The target is a transcription factor of the ArsR/SmtB family, from Catenulispora; the chain shown may be a single domain of it. Proteins of this family are typically DNA-binding repressors, many of which respond to metal ions.

Target sequence: MDTQAEQYELSHPGDEAVELTAVLSALAEPARLTIVHTVSDYGSEGGMACLDVWEKSGLTATKSTMSHHYKVLREAGLVVMWWVGAKKHVRLRRELMDVRWPGLLDAVLADSSVPRAQQKQ

The site has two characters. One part is a greasy helical surface made by the target's Leu20, Leu24, Leu27, Ala28 and Leu33, with the target's Leu104, Ala107 and Val108 continuing it. The other is a more polar rim, where the target's Asp106, Asp111 and Ser113 lie near the loop residues Trp101, Pro102 and Gly103. The binder is a 64-residue minibinder that meets this site with two helices.

Starting binder sequence: SKKEKLKERLEIAKHLKKIVTRLLAVIKEYSKNGDEKYGETYEELKEILKKAEEEEAKLEKELN

Backbone model:
């Protein structure tokens, strides 16, 4: 049953407020790097539900810990998040990253060591 | 405490070094493939790595 669901975007920094050091610091935590890879691997062009990220990523963190990770990624400017009804969704700010730092997100996503870095637990 | 905050900053610097070092290696491979548009990103990452190395050294001295 398709129903009209309320959509409600969470705040994030404007394009010019995003800083490379903040982006890199957010990605220095292996769990957050895994989230970024998961969204890239499984998300549609419009992203995916955060609960699906949790499931597909294999991360064992609690929902509250995952919520913290999403907040850090969003405040660093790496993702956009929004509510669809009672469910949060997430997508990468790929266009911003590609314009501001060409090659950065590609390098992050091409680094196949993510399974090695994040899979240590 | 102040000491615990310094240790937290040190761990952040170490983790930043690790990810930037890996990204530099990947982007260097892209440059070998003729994708020269990555040069500015590469130089920004090198500067961040240098600053993270300096922060790590400073914090290790303060914690000793």

On helix 1, the binder's Leu16, Ile19, Val20, Leu23, Val26 and Ile27 face the greasy surface, while its Arg22 forms a salt bridge with the target's Asp111 and a hydrogen bond to Ser113. The binder's Tyr30 hydrogen-bonds through its side chain to the backbone of the target's Asp106. On helix 2, the binder's Leu45 and Ile48 cover Leu20, Leu24 and Leu104, and its Tyr38, Thr41 and Glu44 reach the loop. Every structure and every verdict below is a model's opinion of the interface, computed and not measured at the bench. Each design is compared with the reference, the best design so far.

The first design carries two mutations, arginine in place of His15 and methionine in place of Ile48. Together they are predicted to be tolerated, with no real change, and the reference stays as it was. His15 rests on the target's Ala28, and Arg15 keeps only a light touch there. Ile48 contacts Leu20 and Leu24; Met48 keeps Leu20 alone. Methionine is still hydrophobic, which may be why the exchange costs little.

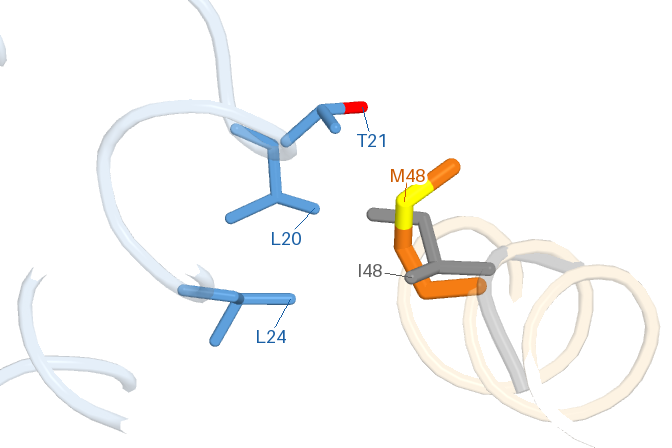
Methionine in place of the binder's Ile48, near the target's Leu20, Thr21 and Leu24, with the old side chain in gray, the new one in orange and the target's residues in blue. Each close-up shows one of several predicted models, with close polar atoms joined by dashes; the text goes by what most predictions agree on, which may be fewer bonds.

The next design combines tryptophan in place of Tyr30, glutamate in place of Lys37 and phenylalanine in place of Leu45. The set is predicted to be severely damaging, and the reference is kept. In the reference, Tyr30 holds the backbone of the target's Asp106, Lys37 lies lightly against Pro102, and Leu45 sits on Leu24 and Leu104. In the new design the model places none of the three with confidence, so the contacts cannot say which mutation is at fault. Glutamate does bring negative charge towards a rim that already holds Asp106, a possible source of repulsion.

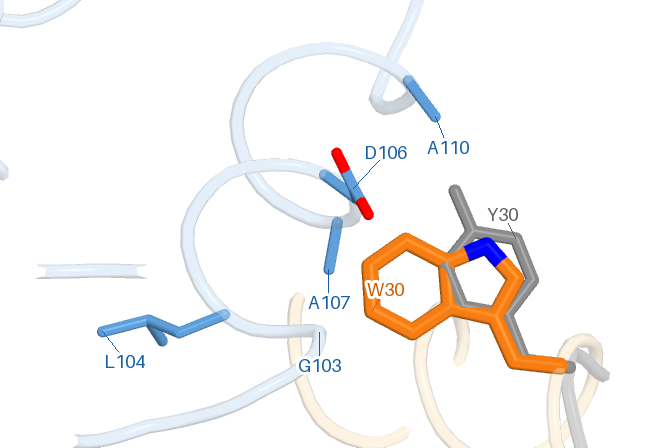
Tryptophan in place of the binder's Tyr30, laid onto the earlier design's pose, near the target's Gly103, Leu104, Asp106, Ala107 and Ala110.

Another triple design has leucine in place of Ile19, phenylalanine in place of Tyr38 and phenylalanine in place of Leu45. It is disfavored by the calculation, and the reference does not change. Yet contacts are kept or even added: Leu19 gains the target's Leu24 beside Leu27 and Ala28, Phe45 gains Leu20, and Phe38 still meets Pro102 and Gly103. The contacts do not explain the loss, and the three mutations cannot be separated.

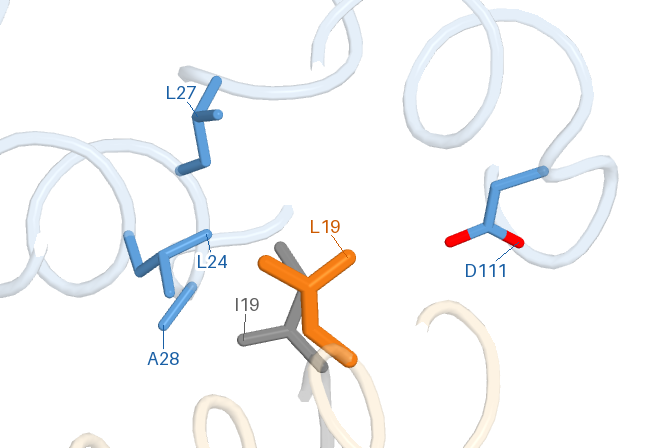
Leucine in place of the binder's Ile19, near the target's Leu24, Leu27, Ala28 and Asp111.

A single mutation follows at the same helix 1 position, phenylalanine in place of Ile19. It is predicted to be advantageous, and Phe19 is carried forward into the reference. Ile19 touches the target's Leu27 and Ala28; Phe19 keeps both and extends to Leu33, though the binder's His15 loses its contact with Ala28. The larger aromatic ring probably buries more greasy surface.

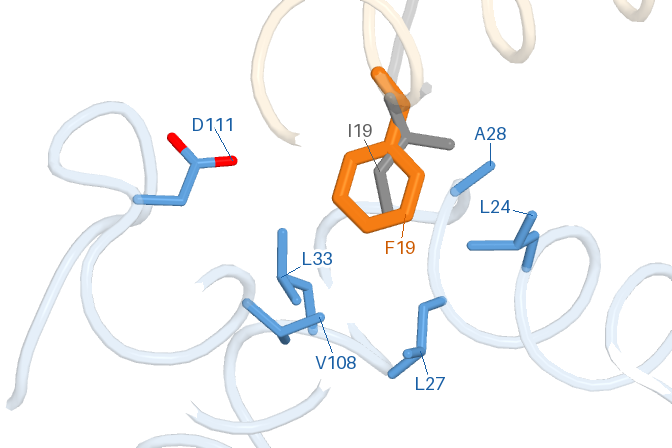
Phenylalanine in place of the binder's Ile19, near the target's Leu24, Leu27, Ala28, Leu33, Val108 and Asp111.

Further along helix 1, the next design has histidine in place of Ile27. The modelled interface deteriorates, and the reference stands. Ile27 sits against the target's Gly103 and Ala107, whereas His27 only grazes these two along with Pro102 and Leu104. A new contact between the binder's Arg22 and Ser113 does not make up for it. Histidine is more polar than isoleucine, and so probably a poorer partner for this largely nonpolar patch.

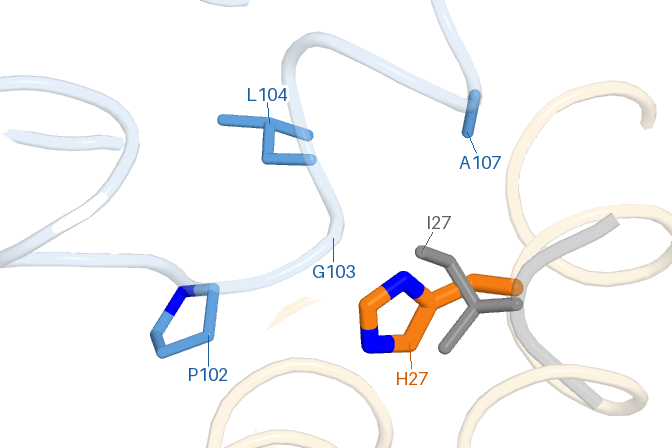
Histidine in place of the binder's Ile27, near the target's Pro102, Gly103, Leu104 and Ala107.

On helix 2, a design places glycine in place of Lys37. The calculation is indifferent to it, and the reference remains. Lys37 lies along the target's Pro102, a contact that nearly vanishes with glycine, which has no side chain. The binder's Thr41 also loses Trp101, but its Tyr38 gains a hydrogen bond to Asp106, which may balance the account.

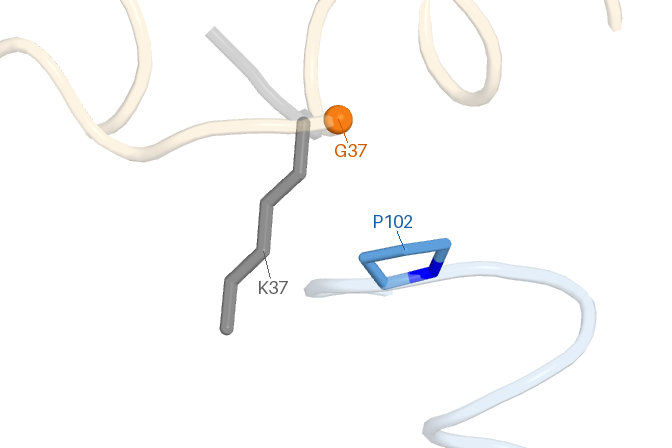
Glycine in place of the binder's Lys37, near the target's Pro102.

Two mutations come together in the next design, arginine in place of Tyr30 and valine in place of Ile48. The pair is predicted to be helpful, and both Arg30 and Val48 join Phe19 in the reference. Val48 keeps Ile48's contacts with the target's Leu20 and Leu24. Tyr30 leans on Gly103 and Asp106, while Arg30 makes only slight contact with Asp106 and Ala110. Nearby, the binder's Lys37 moves from Pro102 to Gly103 and forms a salt bridge with Asp106. More positive charge beside this acid is a plausible benefit, though neither mutation can claim the gain alone.

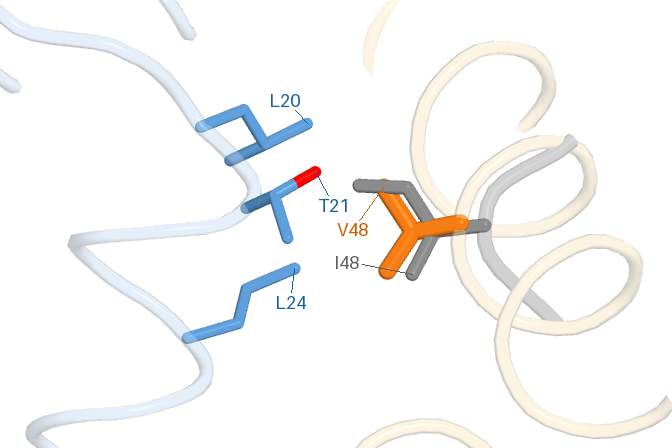
Valine in place of the binder's Ile48, near the target's Leu20, Thr21 and Leu24.

Position 19 is then tested with glutamine in place of Phe19. This single mutation is predicted to be strongly harmful, and the reference keeps its phenylalanine. Phe19 now fills a space lined by the target's Leu24, Leu27, Ala28, Leu33 and Val108. Gln19 brushes the first four and misses Val108, and the salt bridge from the binder's Lys37 to Asp106 disappears as well. A polar amide is likely to be ill at ease among so many greasy side chains.

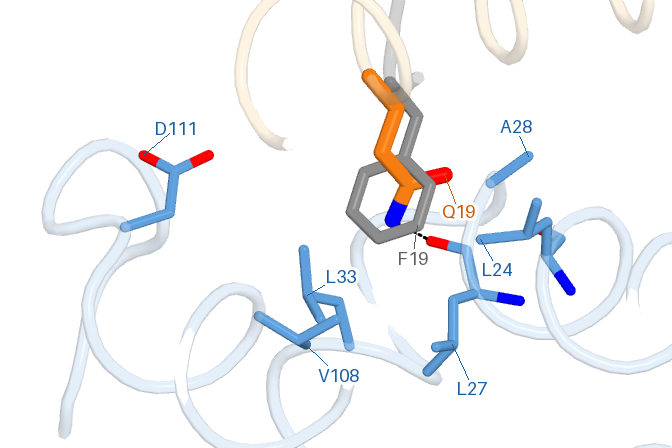
Glutamine in place of the binder's Phe19, near the target's Leu24, Leu27, Ala28, Leu33, Val108 and Asp111.

The following design has leucine in place of Val20 and asparagine in place of Arg30. The modelled interface deteriorates, and the reference is retained. Leu20 still meets the target's Leu24, as Val20 does. Asn30 has no steady partner, and the binder's Lys37 gives up its salt bridge with Asp106 and returns to Pro102. Losing arginine's positive charge near Asp106 may matter, but the pair was not separated.

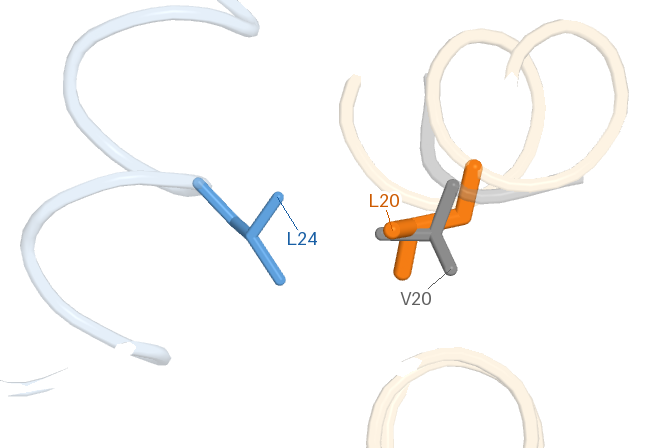
Leucine in place of the binder's Val20, near the target's Leu24.

Next come proline in place of Leu23, phenylalanine in place of Tyr38 and isoleucine in place of Val48. The trio is disfavored by the calculation, and nothing is carried forward. Pro23 keeps the target's Val108 but loses Ala107, Phe38 adds Pro102 to Gly103, and Ile48 makes the same contacts as Val48. Proline is a natural suspect because it disrupts helices, although no variant isolates it.

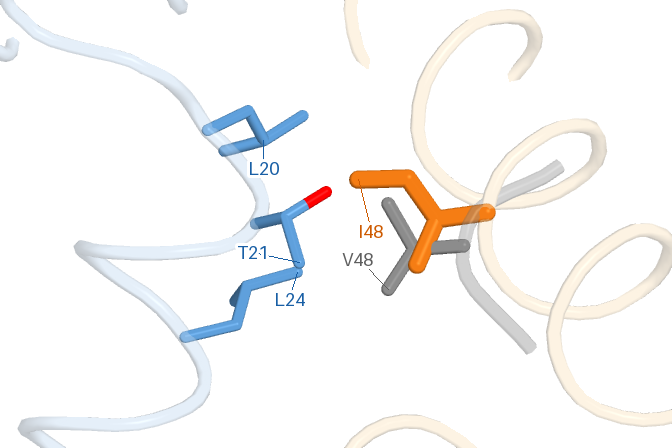
Isoleucine in place of the binder's Val48, near the target's Leu20, Thr21 and Leu24.

A double design on helix 1 has leucine in place of Phe19 and lysine in place of Arg22. It is predicted to be damaging, and the reference holds. Leu19 retains the target's Leu24 and Leu27 but loses Ala28, Leu33 and Val108. Lys22 only skims Asp111 and Ser113, where Arg22 has a salt bridge and a hydrogen bond. Leucine's smaller size may leave part of the greasy surface uncovered, but the two effects are entangled.

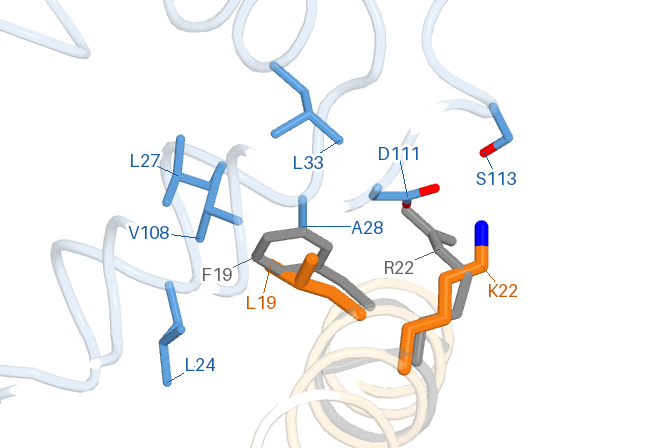
Leucine in place of the binder's Phe19 and lysine in place of its Arg22, near the target's Leu24, Leu27, Ala28, Leu33, Val108, Asp111 and Ser113.

The next design joins alanine in place of Leu23, arginine in place of Tyr38 and valine in place of Leu45. As a set they are predicted to be neutral, and the reference is unchanged. Ala23 has just a faint contact with the target's Ala107, and Val45 keeps Leu24 but not Leu104. Arg38 still lies against Gly103, while the binder's Lys37 loses its salt bridge with Asp106. Why these losses cost so little is not clear from the contacts.

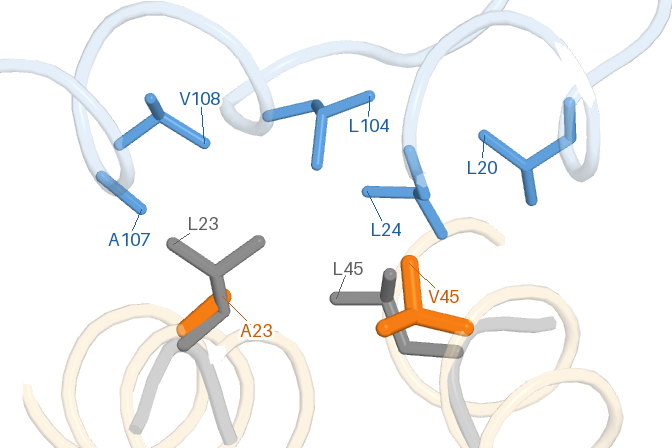
Valine in place of the binder's Leu45 and alanine in place of its Leu23, near the target's Leu20, Leu24, Leu104, Ala107 and Val108.

Glutamine then appears twice, in place of Phe19 and in place of Arg22. The pair is predicted to be harmful, and the reference stays. Gln19 hydrogen-bonds through its side chain to the backbone of the target's Leu24, but gives up Leu27, Ala28, Leu33 and Val108. Gln22 is left without a steady partner; being uncharged, it cannot form a salt bridge with Asp111. The verdict is less severe than for Gln19 alone, a difference the contacts do not resolve.

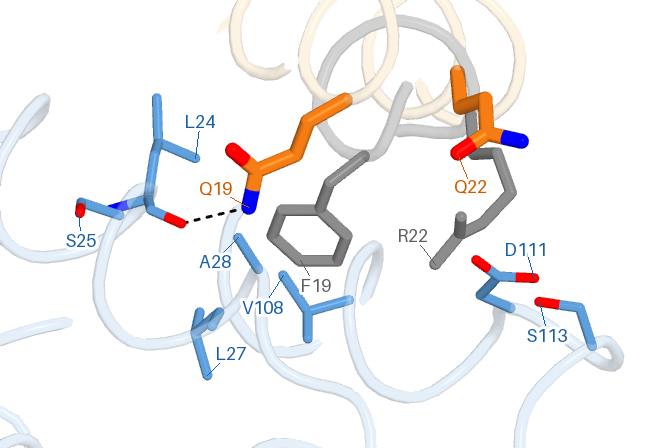
Glutamine in place of the binder's Phe19 and Arg22, near the target's Leu24, Ser25, Leu27, Ala28, Val108, Asp111 and Ser113.

Three helix 1 mutations come next: tyrosine in place of Leu16, tryptophan in place of Phe19 and lysine in place of Arg22. The calculation disfavors them together, and the reference is kept. Tyr16 adds the target's Ala28 to Leu24, but Trp19 loses Leu33 and Val108, and Lys22 again has only light contact with Asp111 and Ser113. Tryptophan may be too bulky to settle as phenylalanine does, though the other two mutations cloud the reading.

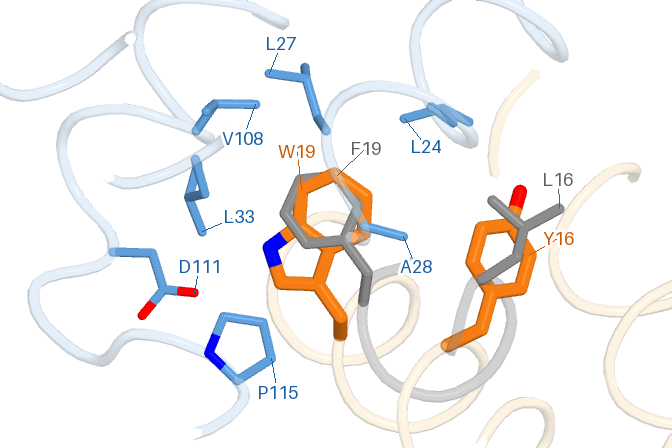
Tryptophan in place of the binder's Phe19 and tyrosine in place of its Leu16, near the target's Leu24, Leu27, Ala28, Leu33, Val108, Asp111 and Pro115.

A single helix 2 mutation follows, glutamate in place of Leu45. It is predicted to be severely damaging, and the reference keeps its leucine. Leu45 rests firmly on the target's Leu24 and Leu104; Glu45 only skirts them and Leu20. Burying a negative charge against leucines is probably costly.

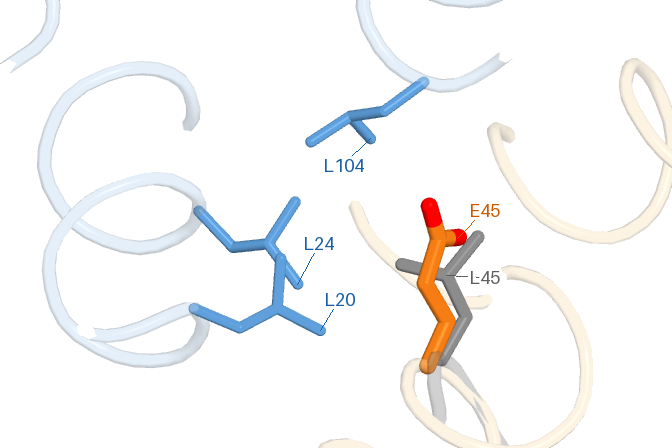
Glutamate in place of the binder's Leu45, near the target's Leu20, Leu24 and Leu104.

The last design has arginine in place of Glu11, alanine in place of His15 and glutamine in place of Lys51. The modelled interface improves, and all three mutations enter the reference. The contacts are slight: Arg11 comes near the target's Glu29, Ala15 touches Ala28 as lightly as His15 does, and Gln51 reaches Thr21. Swapping a negative for a positive charge near Glu29 may help, but the credit belongs to the set.

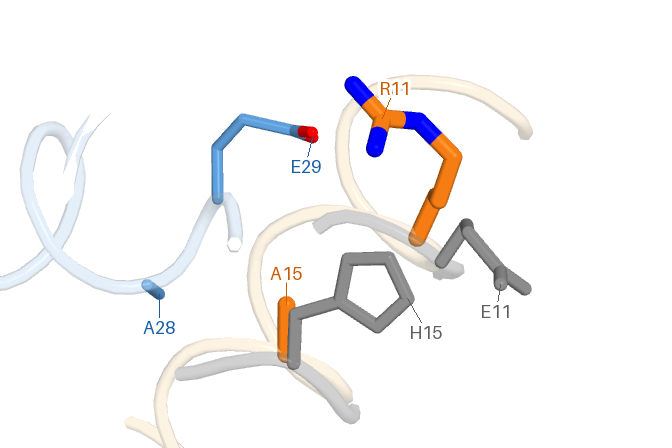
Alanine in place of the binder's His15 and arginine in place of its Glu11, near the target's Ala28 and Glu29.

This last design is the overall best, predicted to be far better than the start. It carries Arg11, Ala15, Phe19, Arg30, Val48 and Gln51.

Final binder sequence: SKKEKLKERLRIAKALKKFVTRLLAVIKERSKNGDEKYGETYEELKEVLKQAEEEEAKLEKELN

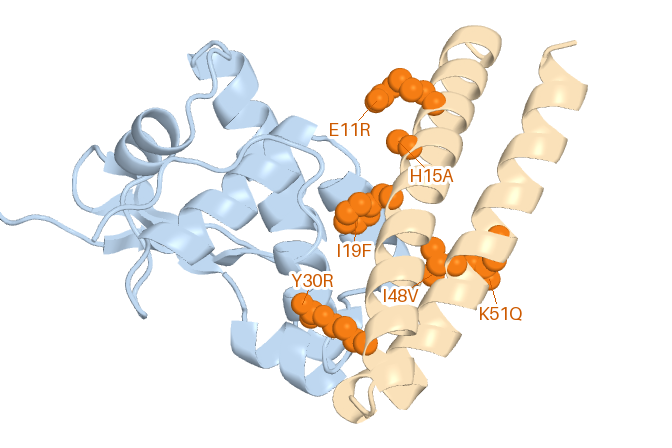
The whole final complex, with the target in pale blue, the binder in pale orange and the side chains that differ from the start as orange spheres.

What the predictions favor is a greasy core with a charged rim. Position 19 of the binder is the clearest case: phenylalanine beats isoleucine and glutamine in single mutations, and the designs with leucine or tryptophan there also do worse, though always in company. Position 45 needs a hydrophobic side chain and should not carry an acid; valine is tolerated within a neutral set, while phenylalanine appears only in losing sets. Position 27 favors isoleucine over histidine. Position 48 accepts small changes among hydrophobic residues, with valine in the best design.

At the rim, Arg22 is worth keeping for the target's Asp111 and Ser113, although its replacements were only tested alongside changes at position 19. Positive charge near the target's Asp106, from Arg30 and Lys37, appears in the best design, yet glycine at 37 was neutral in an earlier reference, so that lysine is not proven essential. Proline within helix 1 and glutamate at position 37 are best treated with caution, since both occur only in losing combinations. Leu16, Val26, Thr41 and Glu44 also contribute to the final modelled interface, but no mutation tests any of them alone.